User: A phenylalanine on a strand of my target sits against the second and third helices of a 76-residue minibinder. The target is a DUF427 domain-containing protein from leotiomyceta, possibly just one domain of it.

Target: MSTTAATASKPTLNPRTFPRPPLCEPTARHLQIKWNDHTIAETSSAYWVLETHHPPTYYLPPSSLKIPLQKTSNSSFCEWKGRATYYAVQKPGGEKEGEGEVVRNRIWSYESPTKGFEALRGYLSFYAGPWDCYVDGEKVEPQPGDFYGGWMTSDIERSTVKGGPGTWGW

Starting binder: GATDEQIEIAMKLLGIEDRELARVILETFAALRKYAKTGEPEPIPKVSSNPKDWKRLFKTDEDYKEFVKLADELNQ

Predicted structure:
């Protein structure tokens, strides 16, 4: 009998019960983001944001970044947190400076967050790819539909999160 | 993207004078509505996408309904 099924002893998260307005609080979870065998961010000093029908969205301190980011002209608005600023990043490990794929608009921050979200000011949040993201060593999967940037881990039932057609009203 | 006229309408409906913020609010809301109807994503980072939660940004229900029409016009 496999003991790996029993290793799911960590508490199950239930996005159905996450609040609106969202909860923003520190998390002690260890986060690591790797791209082309380079760690591009790593921290245990992040915040997470918990909102109904979303897996957690993690916000990493700027000091945890190990690779430069460039702002893009893209913006979006969150009805709770305010205006988001987006970034581009170049794939590390090229032979020459400036070589490598540039990925745009899969990293964001709130530089002027609304009241209640001040702790997130300048913190960076990442979509779950194209890089590899890890929570306490567990490989993250993207939120279904890859439209929202939440991080799916095994402690979250997929049926509890929104993504794709027909789940908009959730 | 949104035209100057659409942005000015959004500014009036939202009750804000920050033109760039009005544009970003309008275009984000339109993208959310398009995704909800079609499943065709524009990548945007979101923690919330319930349009009813956006109603509180408006002084009246009628202003919100006009904003919905404006966003749907953008998606045509």
């Amino acid at each position: 009998m496999s003991t790996t099924a029993a290793t799911a002893s960590k508490p199950t998260l239930n996005p159905r019960t996450f609040p609106r307005p969202p909860l923003c609080e520190p998390t002690a979870r260890h986060l690591q983001i790797k791209w082309n065998d380079h760690t591009i961010a790593e921290t245990s000093s992040a915040y997470w944001v918990l909102e109904t029908h979303h897996p957690p969205t993690y916000y990493l301190p700027p000091s945890s970044l190990k690779i430069p980011l460039q702002k893009t002209s893209n913006s979006s608005f969150c009805e709770w947190k305010g205006r988001a600023t987006y970034y581009a990043v170049q794939k590390p490990g090229g032979e020459k400076e400036g070589e490598g794929e540039v990925v745009r608009n899969r990293i964001w921050s709130y530089e002027s967050p609304t009241k209640g979200f001040e702790a997130l000011r300048g913190y960076l949040s990442f979509y779950a790819g194209p890089w590899d993201c890890y929570v306490d060593g567990e490989k993250v999967e993207p939120q279904p539909g890859d439209f929202y940037g939440g991080w799916m881990t095994s402690d979250i039932e997929r049926s509890t999160v929104k993504g794709g057609p027909g789940t908009w009203g959730w | 993207g949104a035209t100057d006229e659409q942005i000015e309408i959004a500014m009036k409906l939202l009750g804000i004078e920050d033109r760039e913020l009005a544009r970003v609010i309008l275009e984000t809301f339109a993208a959310l509505r398009k995704y909800a109807k079609t499943g065709e994503p524009e990548p945007i980072p979101k923690v919330s996408s319930n349009p009813k939660d956006w109603k509180r940004l408006f002084k009246t229900d009628e202003d919100y309904k006009e904003f919905v029409k404006l966003a749907d016009e953008l998606n045509q």

What surrounds that ring?

Reply: Every structure and outcome here is computed, and none is measured. The ring is the target's Phe77, met by the binder's Leu21, Val24, Ile25, Thr28 and Trp54. The binder loop between those helices runs past the target's Glu79, Trp80, Phe147 and Tyr148.

User: Binder Pro51, in helix 3, rests against the target's Trp168. What does P51T do?

Reply: The predicted effect is neutral, so the starting binder remains the working design. Thr51 finds no lasting partner, and binder Ala36 also leaves Trp168, which suggests that these contacts contribute little.

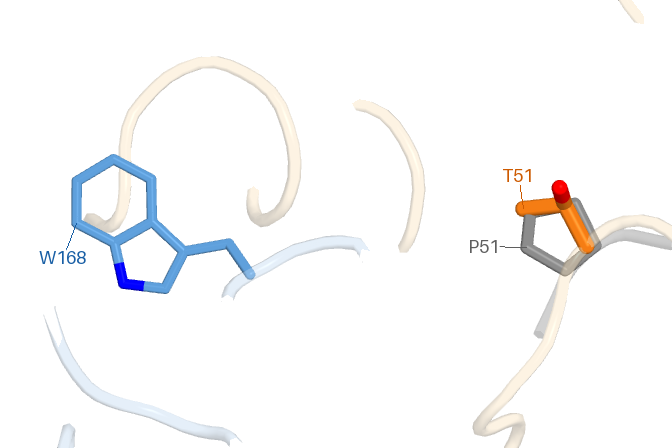
P51T beside target Trp168, with the old side chain gray, the new one orange and target residues blue. Dashes in these pictures mark polar contacts in a single prediction; the text goes by what most predictions agree on, which may be fewer bonds.

User: In the binder's loop, Lys46 forms a salt bridge with target Glu79, hydrogen-bonds to the Phe77 backbone and touches Tyr148. Val47 grazes His54, Tyr59 and Lys81 of the target. What about K46P+V47P?

Reply: The predicted effect is positive, and this becomes the working design. Pro46 lies against the target's Tyr86 and Trp108, and Pro47 against Phe147 and Tyr148. With Pro45 they form a proline run, which may stiffen the loop and fit these aromatic surfaces well enough to outweigh the lost salt bridge. Neither substitution can be credited alone.

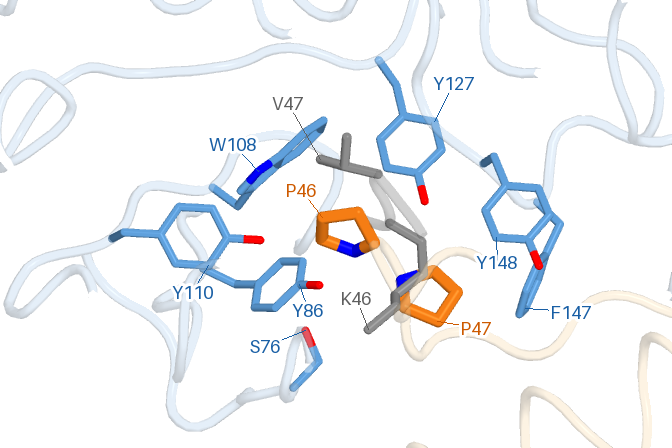
K46P+V47P among target Tyr86, Trp108, Phe147 and Tyr148.

User: In binder helix 2, Val24 covers the target's Ser75, Ser76 and Phe77, while Ala36 is near Trp168. How does V24S+A36V fare?

Reply: This pair has a negative predicted effect and is dropped. Ser24 hydrogen-bonds to target Ser75 and touches Ser76 and Arg83, but leaves Phe77. Val36 contacts Trp168. Losing nonpolar cover over Phe77 is a plausible cost, though Val36 could share the blame.

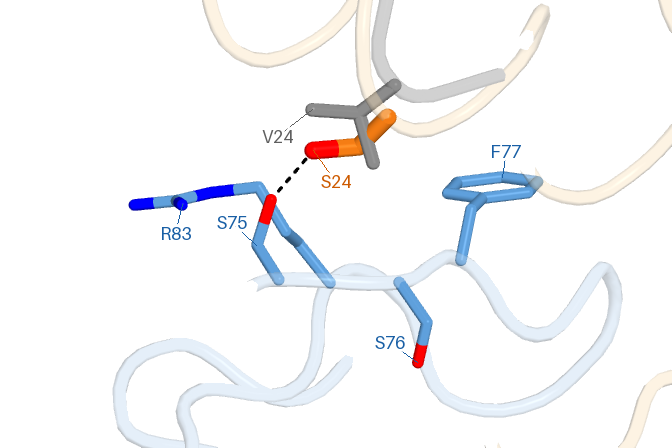
V24S with target Ser75, Ser76, Phe77 and Arg83.

User: The binder's loop residue Asn50 touches target Trp170 and bonds to its backbone. Asp53, in helix 3, pairs with target Arg20 and lies against Glu79 and Trp80. What follows from N50R+D53R?

Reply: The predicted effect is strongly negative, so the working design stands. Arg50 still reaches Trp170 and bonds to the target's Gly169 backbone. Arg53 leaves Glu79 and Trp80 and puts a positive charge beside Arg20. Turning a salt bridge into repulsion is the likeliest cause, although the two substitutions are not separated.

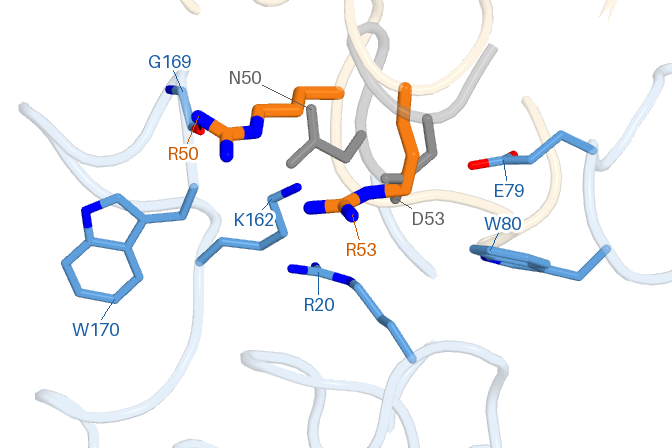
N50R+D53R near target Arg20, Glu79, Trp80, Gly169 and Trp170.

User: Binder Trp54, in helix 3, contacts target Phe77 and Glu79 and hydrogen-bonds to the latter. What if it changes through W54F?

Reply: Here the predicted effect is positive, and Phe54 joins the working design. It keeps both neighbors without the hydrogen bond. The binder's loop also shifts: Pro46 trades Tyr86 and Trp108 for Phe147, and the Ser49 backbone bonds to target Tyr148. The smaller ring may let helix and loop settle more comfortably.

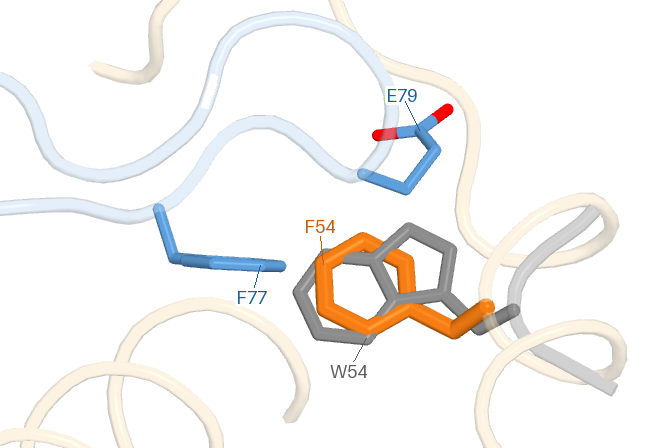
W54F against target Phe77 and Glu79.

User: Back in helix 2, binder Glu20 has a salt bridge with target Arg83, and Ala36 only brushes Trp168 and Gly169. What does E20K+A36L give?

Reply: It gives a negative predicted effect and is not kept. Lys20 has no stable partner, Leu36 reaches Trp168, and the binder's Leu32 and Tyr35 lose target Tyr148. The broken salt bridge may be responsible, but so may the extra bulk at position 36.

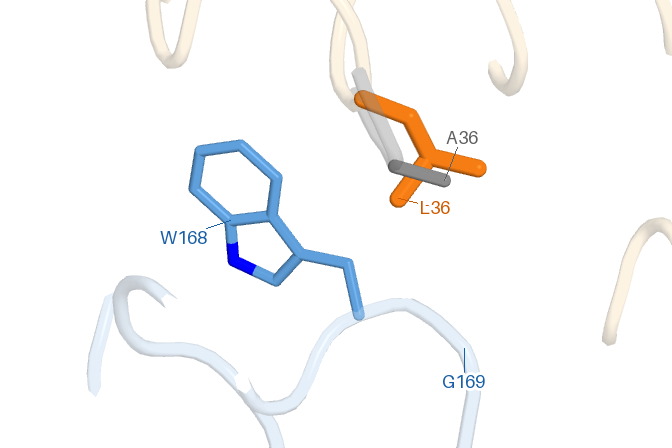
A36L near target Trp168 and Gly169.

User: Binder Ala31, in the same helix, is just within reach of target Phe147. And A31V?

Reply: The predicted effect is negligible, and Ala31 stays. Val31 meets Phe147 while binder Pro41 loses it, so one contact seems simply to replace another.

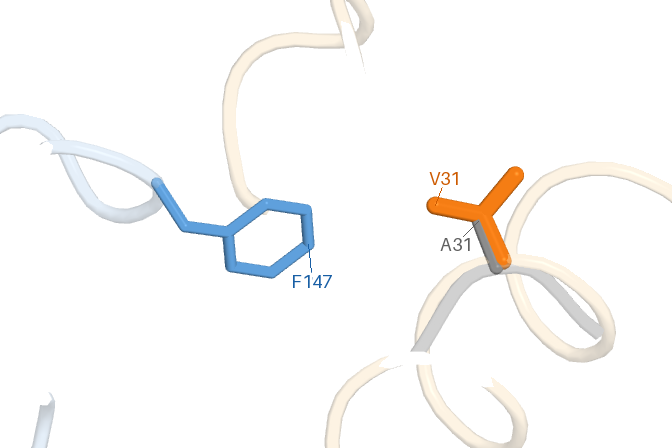
A31V beside target Phe147.

User: The backbone of binder Ser49, in the loop, bonds to target Tyr148 and Lys162. Leu57, in helix 3, leans on Phe77. What happens with S49E+L57P?

Reply: The design is set aside, with a large negative predicted effect. Glu49 loses both bonds and lies against target Cys78 and Glu79, bonding to the Glu79 backbone but bringing like charges together. Pro57 gives up Phe77, and binder Asp53 loses its salt bridge. Charge repulsion and a proline disturbing the helix could each contribute.

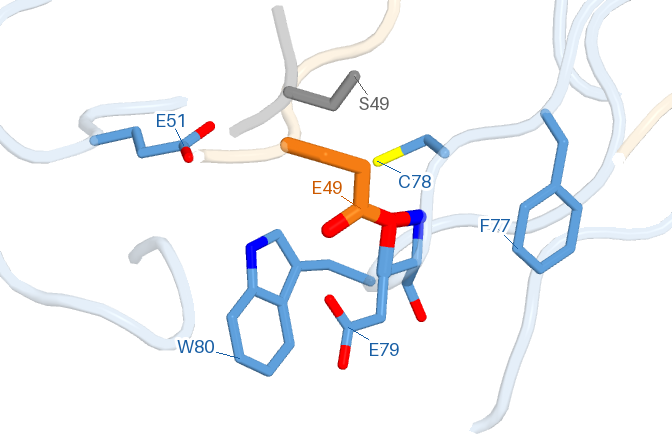
S49E near target Glu51, Cys78, Glu79 and Trp80.

User: Like Ala31, the binder's loop residue Glu42 only skims target Phe147. What about A31H+E42L?

Reply: The predicted effect is again neutral, leaving the working design unchanged. His31 contacts Phe147, Leu42 remains peripheral, and binder Pro41 loses the ring. As with valine, a larger residue at 31 appears to exchange contacts without a net gain.

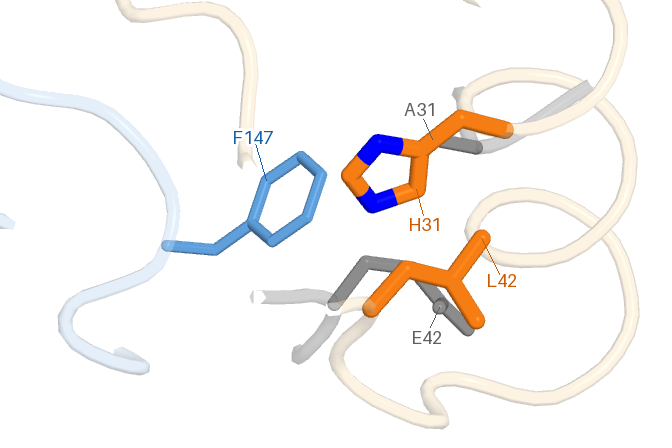
A31H+E42L around target Phe147.

User: How does S49T do alone, at the binder serine whose backbone bonds to target Tyr148 and Lys162?

Reply: Its predicted effect is negative, so serine stays. Thr49 keeps the Lys162 bond, touches target Glu51 and bonds to Glu79, but loses Tyr148. Binder Asn50 also loses its bond to Trp170. Since both threonine and glutamate appear in poorer designs, this part of the loop may have little room beyond a serine.

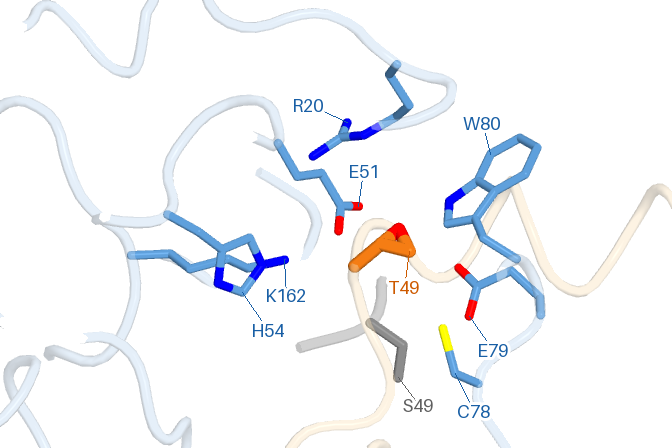
S49T with target Glu51, Glu79 and Lys162.

User: Binder Leu21, in helix 2, touches target Phe77. Arg56, in helix 3, lies along Trp80 and bonds to the Glu79 backbone. What comes of L21F+R56V?

Reply: The predicted effect comes out negative, and neither is carried forward. Phe21 retains Phe77 and adds target Arg83, but Val56 holds no consistent contact. Valine lacks arginine's reach and hydrogen-bond donors, which probably matters, though the larger ring at 21 cannot be cleared.

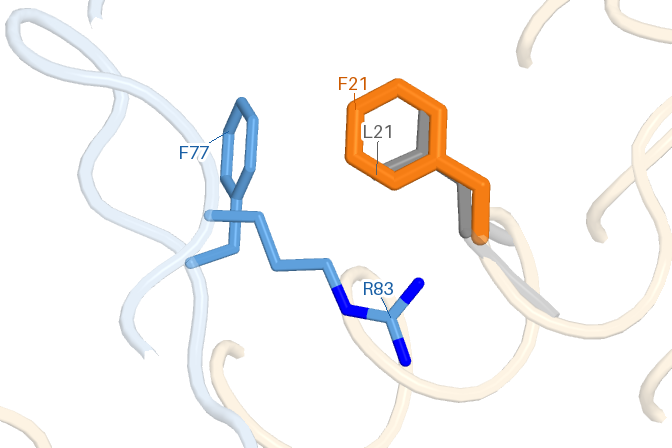
L21F beside target Phe77 and Arg83.

User: In the binder's loop, Pro41 rests on target Phe147, with Glu42 at its fringe. What is the result of P41K+E42S?

Reply: A positive predicted effect makes this the new working design. Lys41 still touches Phe147 and Ser42 stays marginal. Binder Ile44 gains target Asn105, while Ser49 loses its Tyr148 bond, so that bond is evidently dispensable. These contacts do not explain the gain well. A freer backbone or less negative charge near target Asp146 might help.

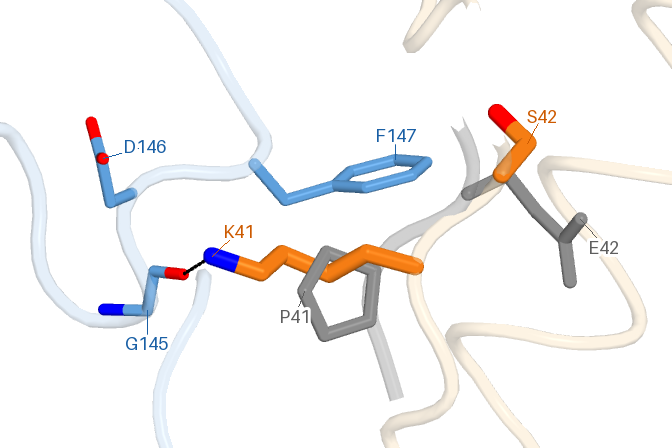
P41K+E42S near target Gly145, Asp146 and Phe147.

User: Binder Lys41 is now on target Phe147, and Ile44 nestles against Asn74, Tyr86 and Asn105. What does K41P+I44H do?

Reply: For this pair the predicted effect is negative, so Lys41 and Ile44 remain. Pro41 keeps Phe147, but His44 only brushes target Asn74 and Ser75. Binder Pro45 and Pro47 both lose target Tyr127. Histidine may fit the isoleucine's niche poorly, though restoring the proline could also undo some of the earlier gain.

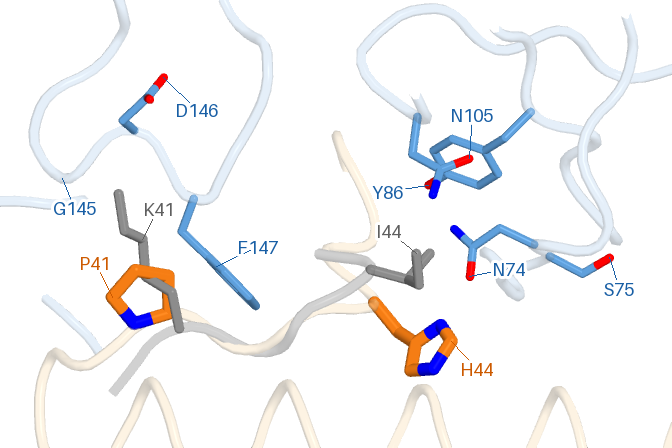
K41P+I44H with target Asn74, Ser75, Tyr86, Asn105 and Phe147.

User: Binder Pro47 now sits against target Trp108 and Tyr127, with a backbone-to-backbone hydrogen bond to Gly149. How about P47I?

Reply: The predicted effect is sharply negative, and proline is retained. Ile47 makes only glancing contacts, including Tyr86 and Trp108, and the Gly149 bond is gone. Binder Pro45, Ser48 and Asp53 lose hydrogen bonds to target Tyr127, Lys81 and Trp80, respectively. Proline's compact ring probably both fits this aromatic recess and holds the loop in shape.

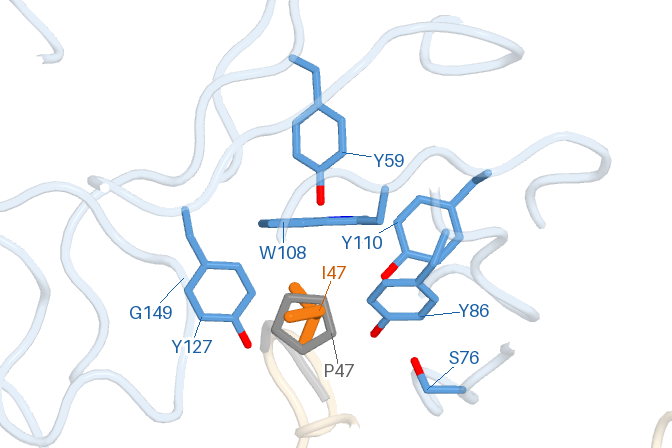
P47I among target Tyr86, Trp108, Tyr127 and Gly149.

User: In helix 2, binder Tyr35 contacts target Phe147 and Gly163 and bonds to the Gly163 backbone. What does Y35I bring?

Reply: It brings a large negative predicted effect and is discarded. Ile35 touches Phe147 and Trp168 but has no hydroxyl to bond with Gly163. Farther off, binder Ile44 loses Asn74, Tyr86 and Asn105. Tyrosine's length and polar tip seem to anchor this side of the interface in a way that a short nonpolar residue cannot.

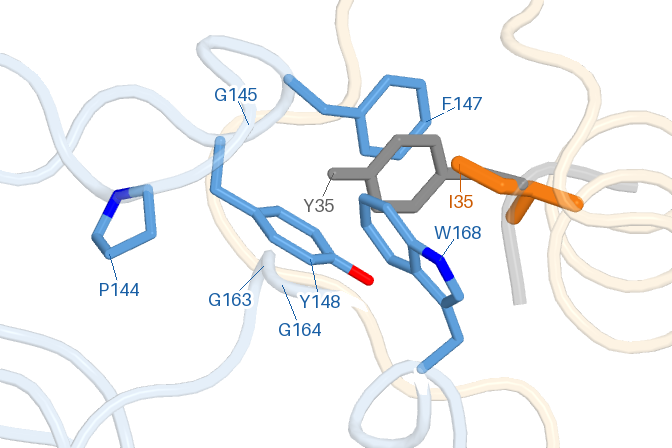
Y35I near target Phe147, Gly163 and Trp168.

User: Binder Leu32, in helix 2, lies against target Phe147 and Tyr148, while Pro47 has Trp108, Tyr127 and Gly149. What about L32K+P47I?

Reply: Together their predicted effect is strongly negative, and the working design is unchanged. Lys32 exchanges the aromatic contacts for a salt bridge with target Glu79. Ile47 keeps only Trp108, and binder Pro45, Ser48 and Ser49 lose hydrogen bonds. P47I alone already does comparable damage, so the lysine's own effect is unclear, but its salt bridge provides no rescue.

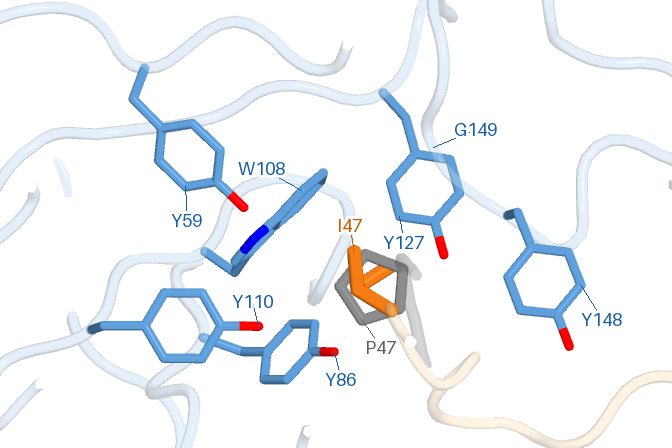
P47I with target Trp108, Tyr127, Tyr148 and Gly149.

User: Which design is best overall?

Reply: It is the one carrying P41K+E42S+K46P+V47P+W54F. Its predicted effect relative to the start is strongly positive and its interface is modelled with confidence, though actual binding is unknown.

Its sequence: GATDEQIEIAMKLLGIEDRELARVILETFAALRKYAKTGEKSPIPPPSSNPKDFKRLFKTDEDYKEFVKLADELNQ

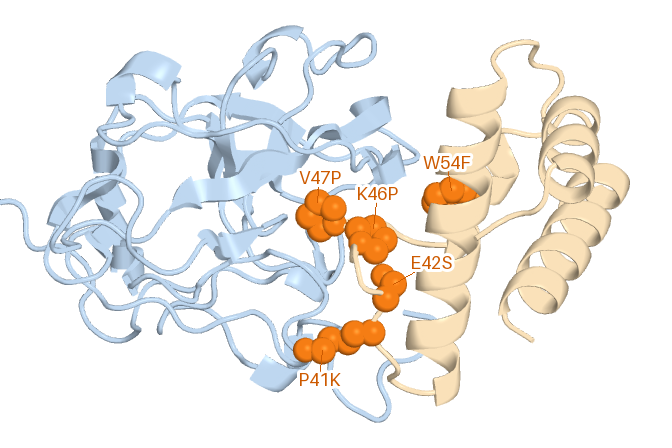
The final complex, with the target pale blue, the binder pale orange and the side chains that differ from the start as orange spheres.

User: What does this target want from a binder?

Reply: The predictions favor nonpolar cover for target Phe77, supplied by binder Leu21, Val24, Ile25 and Leu57, along with Thr28 and a phenylalanine rather than tryptophan at 54. Around target Phe147, they favor Tyr35 bonding to Gly163, with Leu32 alongside. In the loop, they favor Lys41 and Ser42 as a pair, Ile44, a proline run with Pro47 against target Trp108 and Tyr127, and a small serine at 49. Binder Asp53 complements target Arg20, and Arg56 reaches Glu79 and Trp80.

The clearest things to avoid are isoleucine at 35 or 47 and threonine at 49. Paired substitutions also argue, less directly, against reversing the charge at binder positions 20 or 53, placing an acid at 49, shortening Arg56 or putting proline at 57. Extra bulk at 31 or 36 brings no predicted gain.